Engineer: The target is a helix-turn-helix DNA binding domain protein from Caudoviricetes: MIVWRLEYPDGDGAYGRRWDWPQDDKPRFLRDMYWKPEMGPDPHPAPCEDGLENIEHSEFFGFVSPEQALAWFFRDAEEDARRYESKGMRVVVYQVRRRHVREGGRQCVFYRGEARVVGRWDPREFLDEFQASGGVQGELRLLQ

The starting minibinder is: MDVEETFKDFKPEQRELARRIVSLAEAGDFKAARRLAEKAYFYGPDRDFGQKLLDAVREIRREVEQ

Modelled complex:
Amino acid sequence: MIVWRLEYPDGDGAYGRRWDWPQDDKPRFLRDMYWKPEMGPDPHPAPCEDGLENIEHSEFFGFVSPEQALAWFFRDAEEDARRYESKGMRVVVYQVRRRHVREGGRQCVFYRGEARVVGRWDPREFLDEFQASGGVQGELRLLQ
Amino acid sequence: MDVEETFKDFKPEQRELARRIVSLAEAGDFKAARRLAEKAYFYGPDRDFGQKLLDAVREIRREVEQ
């Protein structure tokens, strides 16, 4: 199966170790980080709210569809794509066996050590390809 | 739990969040406490702080369920 993951060039995830984003140019997901219950439904639920329990050190966050990745990391669309490109980030495409993936409602975890990189997208190309296709249709084209 | 001693080496904003999470856990609201601790661990900039929060929630839960 295919897992999609937004990564820094060294493989760190989007929430990873060093982001020093200008206050006026932070990606939307970082501006949403400490979401308060009174603000409405959390756009980035904790893993335990998403049906993901007992996450192991060898498991990494990802998405089972382009639509999930768009909903999570591209809430500001072109502006978020531009921000990610400024840091050299890519949407990495992994091929991995289904038994090595645990799906939540809005994201997944997977054993990245059991996965093979089969593609990389620049964030703008990813947005353009899958935003216009409505995710599901774009995913079907990719599988061909 | 002694939240001031446990989190003494963290920033004031982090200690305020720790007080809130510990208070939720001690009141028995483990779902809310865990939610906030998990976000700090997986989505926050300071993984050591998040880990301490998760450990604190687990410890308080064990004490309540004894």

What is the site like?

Analyst: It consists mostly of target loops and helices. Binder Phe42 rests on target Pro47, Ile55 and Phe61, while binder Tyr43 lies against target Tyr15, Trp72 and the stretch from Pro45 to Pro47. Both belong to the binder's third helix, whose basic residues pair with target Asp42, Glu49 and Glu53. All structures and binding changes here are computational predictions, not observations.

Engineer: Each step edits the best binder so far, the template. What comes of tyrosine in place of Leu17 and leucine in place of Glu38?

Analyst: Predicted binding is reduced. In the template, Leu17 touches target Tyr34, and Glu38 hydrogen-bonds to the backbone of target Cys48. A leucine side chain cannot make that bond, which may contribute, but the variant has no reliable pose to inspect.

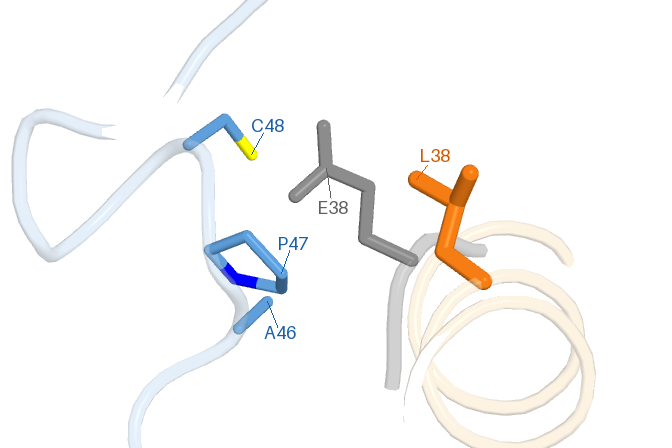
Leucine (orange) in place of binder Glu38 (gray), with target Ala46, Pro47 and Cys48 (blue). Each close-up shows one of several predicted models, with close polar atoms joined by dashes; only those that persist from model to model count as bonds in the text.

Engineer: What about valine in place of Leu17 and aspartate in place of Phe42?

Analyst: The modelled interface deteriorates sharply, and the binder's placement becomes uncertain. Phe42 covers a nonpolar patch of the target, where a short, charged side chain would probably shed water with little in return. Valine may also reach target Tyr34 less easily.

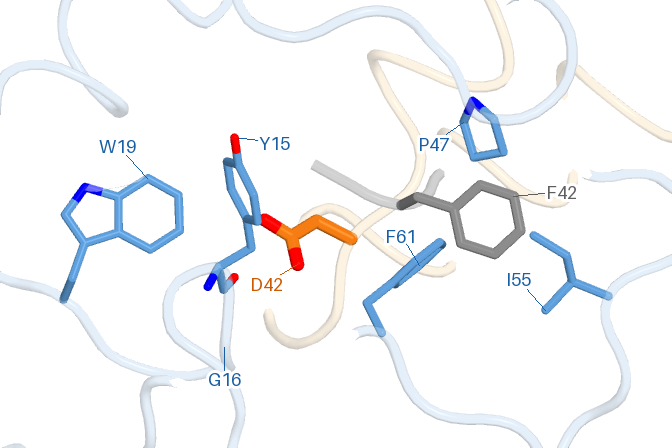
Aspartate in place of binder Phe42, overlaid on the template's pose, with target Pro47, Ile55 and Phe61.

Engineer: And histidine in place of Arg34, with isoleucine in place of Tyr43?

Analyst: Predicted binding is greatly reduced, with no dependable pose. The template's Arg34 forms a salt bridge with target Glu53, and its Tyr43 hydrogen-bonds to target Gln107 and the backbone of target Pro45. Histidine is shorter and mostly neutral, and isoleucine lacks both ring and hydroxyl, so either edit could be costly.

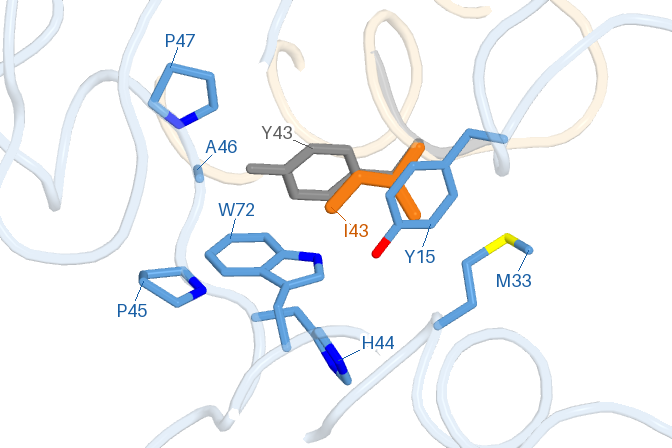
Isoleucine in place of binder Tyr43, overlaid on the template's pose, with target Tyr15, Pro45 and Trp72.

Engineer: How about glutamine in place of Glu38 and tyrosine in place of Phe42?

Analyst: The modelled interface improves greatly, and this becomes the template. Gln38 keeps the backbone bond to target Cys48, and Tyr42 covers the same patch as phenylalanine. The gains appear elsewhere: binder Glu13 pairs with target Arg18, and binder Glu13 and Gln14 settle against target Trp19. The binder may be seated a little differently, though this step cannot separate the two edits.

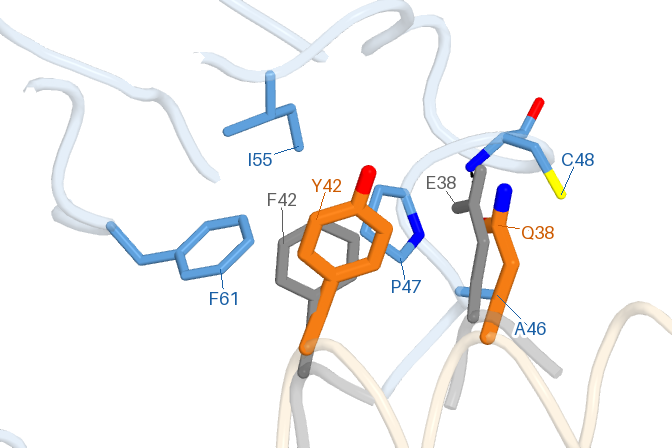
Tyrosine in place of binder Phe42 and glutamine in place of Glu38, with target Pro47, Cys48, Ile55 and Phe61.

Engineer: What follows from isoleucine in place of Lys39 and phenylalanine in place of Tyr41?

Analyst: Predicted binding is reduced. Lys39 pairs with target Asp42 and hydrogen-bonds to the backbones of target Met33 and His44, whereas isoleucine offers only packing. Position 41 goes from grazing target His57 to no lasting contact. Binder Arg35 picks up target Asp42, but that apparently fails to offset the losses, which include binder Glu13's hold on target Arg18 and Trp19.

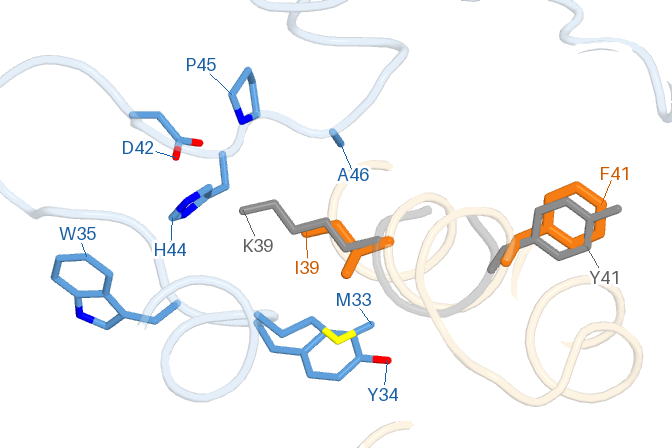
Isoleucine in place of binder Lys39 and phenylalanine in place of Tyr41, with target Met33, Tyr34, Asp42 and His44.

Engineer: What about glutamine in place of Arg20 and lysine in place of Ala40?

Analyst: The modelled interface deteriorates badly, leaving no trustworthy pose. Both original residues meet target Tyr34, Arg20 through a bond to its backbone and Ala40 through packing. Lysine may crowd a space suited to a methyl group, and glutamine may fall short of the backbone.

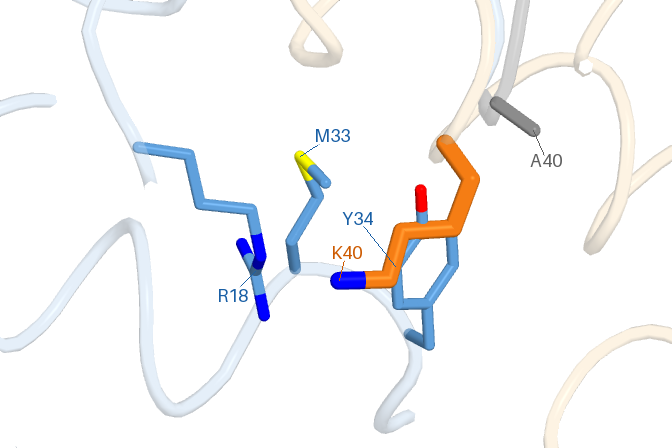
Lysine in place of binder Ala40, overlaid on the template's pose, with target Arg18, Met33 and Tyr34.

Engineer: And arginine in place of Lys11, with phenylalanine in place of Tyr43?

Analyst: Predicted binding is much reduced. Arginine touches target Trp19 as lysine does. Phenylalanine retains much of the ring's packing but loses the hydrogen bonds to target Pro45 and Gln107, and binder Glu13 parts from target Arg18. The missing hydroxyl is the likelier cause, although it is not tested alone.

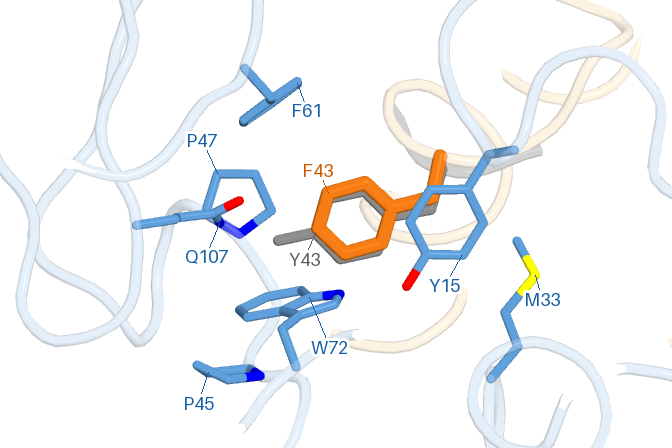
Phenylalanine in place of binder Tyr43, with target Tyr15, Pro45, Trp72 and Gln107.

Engineer: What happens with phenylalanine in place of Tyr42 and lysine in place of Arg61?

Analyst: The modelled interface deteriorates markedly. Phenylalanine covers the same target residues, and position 61 has no stable partner either way. Yet binder Glu13 and Gln14 lose the contacts with target Arg18 and Trp19 that arrive with Gln38 and Tyr42. Since Gln38 remains, this suggests that the Tyr42 hydroxyl matters, though its local contacts do not show why.

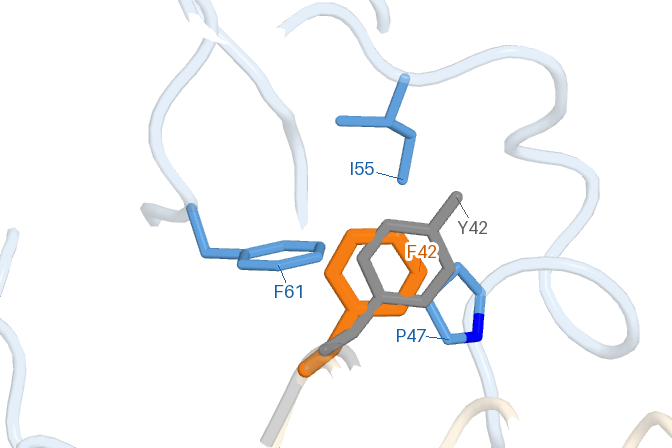
Phenylalanine in place of binder Tyr42, with target Pro47, Ile55 and Phe61.

Engineer: How does the step with tyrosine in place of Leu17 and glutamate in place of Arg35 fare?

Analyst: Predicted binding is strongly reduced. Tyrosine still lies against target Tyr34, although binder Arg20 and Lys39 lose touch with that residue. Glutamate gains a salt bridge to target Lys36, but puts a negative charge beside target Glu49, the arginine's former partner. Repulsion plausibly contributes, even with binder Lys31 now pairing with Glu49.

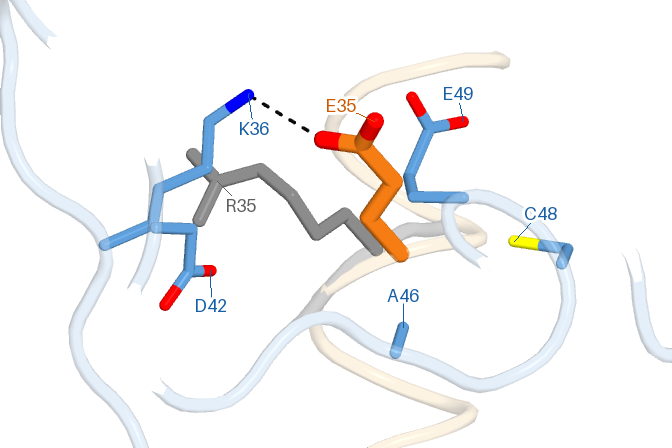
Glutamate in place of binder Arg35, with target Lys36, Asp42 and Glu49.

Engineer: What about aspartate in place of Glu13 and glutamine in place of Tyr43?

Analyst: The modelled interface deteriorates greatly, and the binder shifts. The shorter aspartate holds none of Glu13's contacts with target Arg18, Lys26 and Trp19. Glutamine bonds to the target backbone at His44 and Pro45 but gives up target Pro47, Phe61 and Trp72. Hydrogen bonding alone seems a poor substitute for the ring.

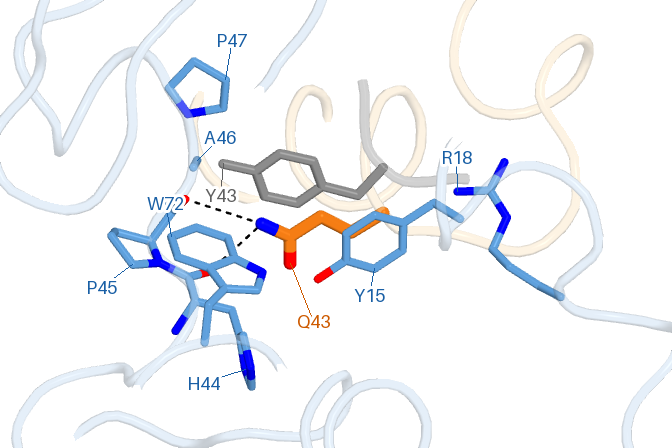
Glutamine in place of binder Tyr43, with target Tyr15, Arg18, His44 and Pro45.

Engineer: And phenylalanine in place of both Tyr42 and Tyr43?

Analyst: Predicted binding is sharply reduced, and the pose is uncertain. Only the hydroxyls are removed, including the one that can bond to target Pro45 and Gln107. As in the earlier phenylalanine steps, aromatic bulk appears to be only part of what these positions supply.

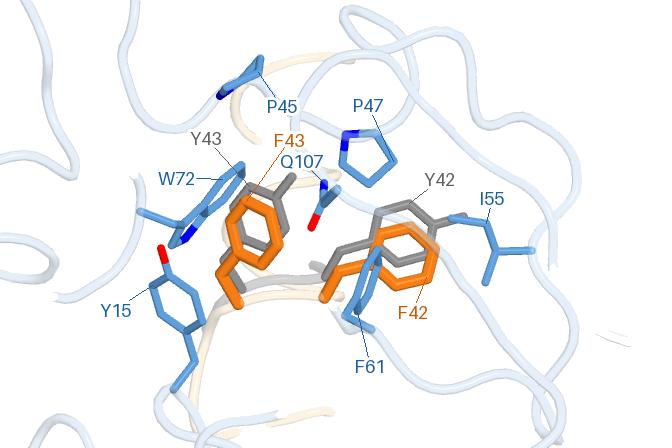
Phenylalanine in place of binder Tyr42 and Tyr43, with target Pro45, Pro47, Phe61 and Gln107.

Engineer: What comes of methionine in place of Tyr42 and threonine in place of the binder's Pro45?

Analyst: The modelled interface deteriorates severely, without a reliable placement. Methionine replaces the flat ring on target Pro47, Ile55 and Phe61 with a flexible chain. Threonine may loosen the binder loop where proline meets target Arg18 and Trp19. Either could account for the loss.

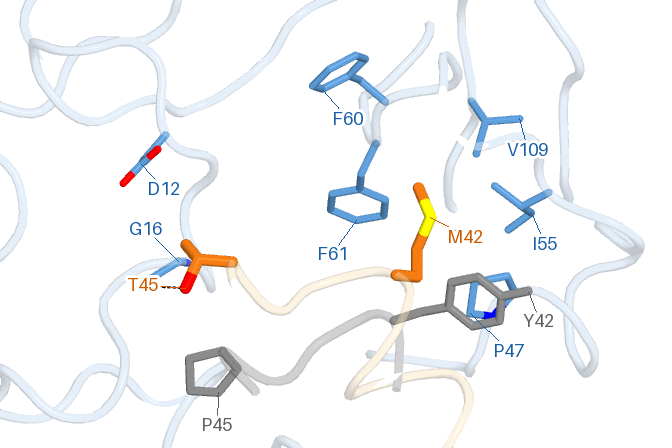
Methionine in place of binder Tyr42 and threonine in place of binder Pro45, with target Gly16, Pro47, Ile55 and Phe61.

Engineer: How about phenylalanine in place of Leu17 and leucine in place of Tyr42?

Analyst: Predicted binding is greatly reduced, and the new contacts cannot be assigned with confidence. Leucine is nonpolar like the target patch under Tyr42, but may match its shape poorly. Phenylalanine also adds bulk where Leu17 meets target Tyr34, so the cause stays open.

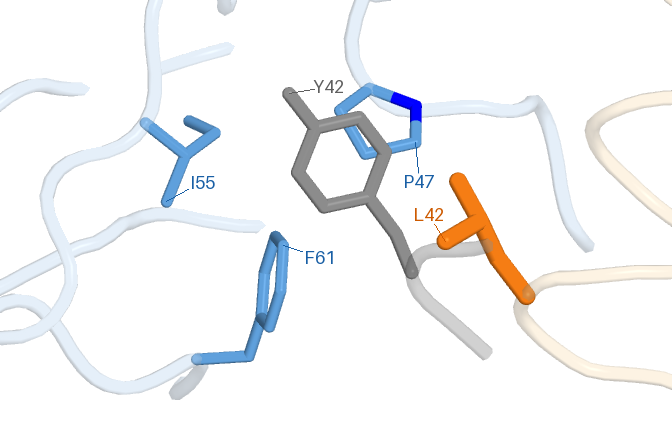
Leucine in place of binder Tyr42, with target Pro47, Ile55 and Phe61.

Engineer: What about arginine in place of Gln38 and leucine in place of Lys39?

Analyst: The modelled interface deteriorates steeply, and no convincing pose emerges. Leucine, like isoleucine, cannot reproduce lysine's salt bridge to target Asp42 or its bonds to the target backbone. Arginine may also be too long for glutamine's position against target Cys48.

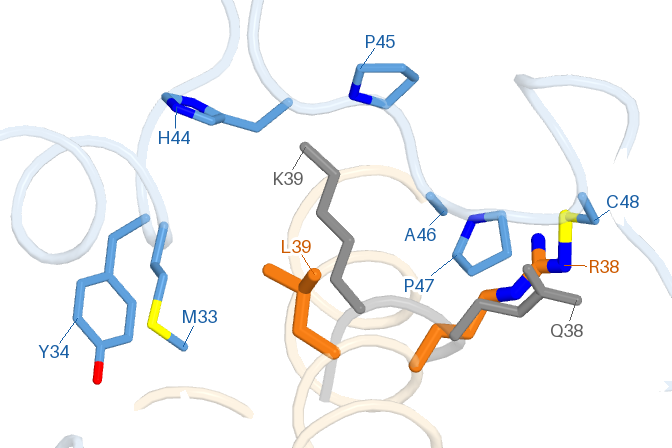
Leucine in place of binder Lys39 and arginine in place of Gln38, with target Met33, His44 and Cys48.

Engineer: And phenylalanine in place of Tyr43, with methionine in place of Val64?

Analyst: Predicted binding is much reduced, with the placement in doubt. Val64 has no regular contact with the target, so suspicion falls on losing Tyr43's bonds to target Pro45 and Gln107. That fits the other steps that remove this hydroxyl.

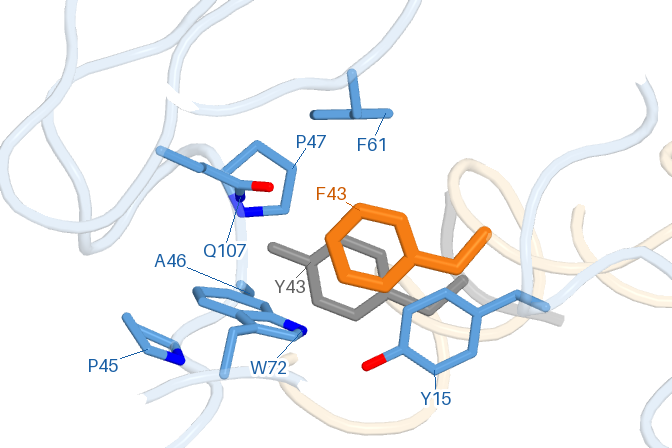
Phenylalanine in place of binder Tyr43, with target Tyr15, Pro45, Phe61 and Gln107.

Engineer: What happens with valine in place of Ile21 and glutamine in place of Glu59?

Analyst: Predicted binding is improved, and both edits enter the template. Valine trims a side chain in the binder's second helix, and glutamine removes a charge in its fourth. Neither position steadily engages the target before or after, so the contacts do not explain the gain.

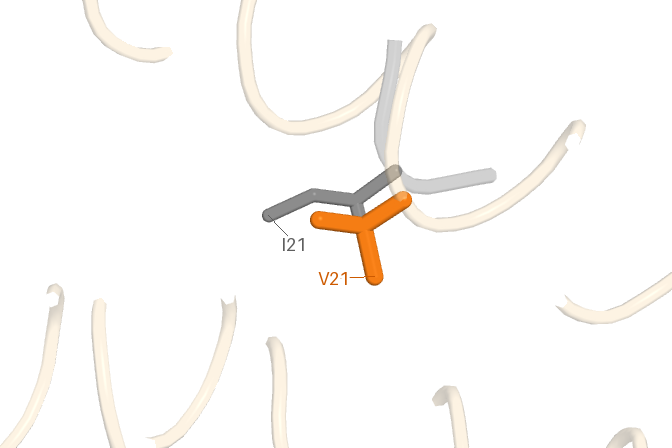
Valine in place of binder Ile21, with no target residue near enough to draw.

Engineer: What about leucine in place of Glu13 and valine in place of Arg20?

Analyst: The modelled interface deteriorates greatly. Leucine loses Glu13's salt bridge to target Arg18 and its packing on target Trp19, which binder Lys11 and Gln14 also release. Arg20 only brushes target Tyr34 in this template, and valine makes no lasting contact. The loss around Glu13 therefore seems the more important.

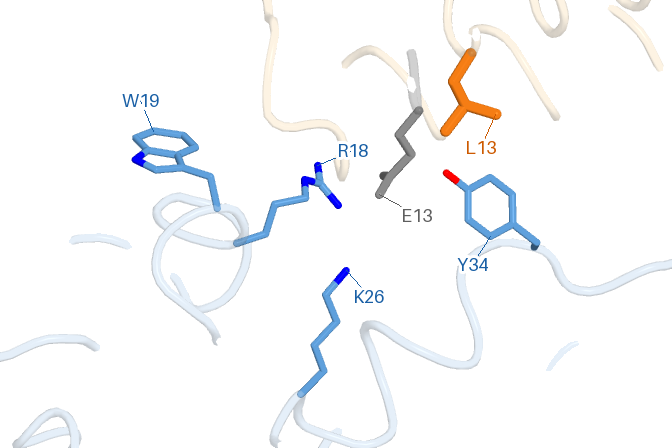
Leucine in place of binder Glu13, with target Arg18, Trp19, Lys26 and Tyr34.

Engineer: Which design is best overall?

Analyst: The one carrying Val21, Gln38, Tyr42 and Gln59, with a confidently modelled interface and predicted binding greatly improved over the start: MDVEETFKDFKPEQRELARRVVSLAEAGDFKAARRLAQKAYYYGPDRDFGQKLLDAVRQIRREVEQ

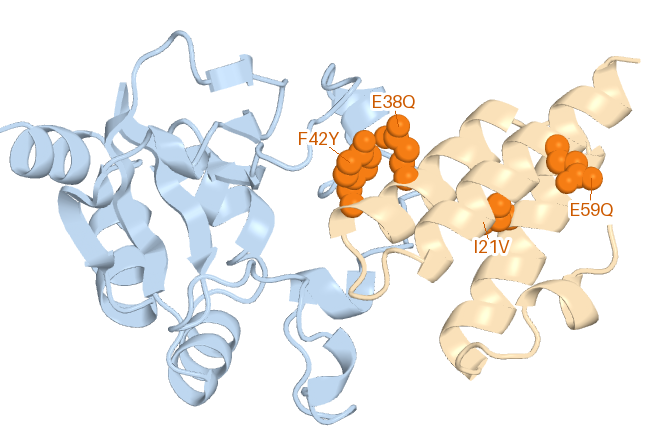
The final complex, with the target pale blue, the binder pale orange and side chains that differ from the start as orange spheres.

Engineer: So what does this target want from a binder?

Analyst: The predictions favor tyrosines at binder positions 42 and 43. The first covers target Pro47, Ile55 and Phe61, and the second combines ring packing with hydrogen bonds to target Pro45 and Gln107. Nearby, they favor Gln38 against target Cys48, Lys39 reaching target Asp42 and the neighboring backbone, and arginines at 34 and 35 facing target Glu53 and Glu49. Binder Glu13 holds target Arg18 and Trp19, while binder Leu17 and the small Ala40 fit against target Tyr34.

Because the edits come in pairs, each preference is an inference. With that limit, the predictions argue against removing the ring or hydroxyl of Tyr42 or Tyr43, making binder positions 13 or 39 nonpolar, putting a long charged side chain at 40, or setting an acid beside target Glu49.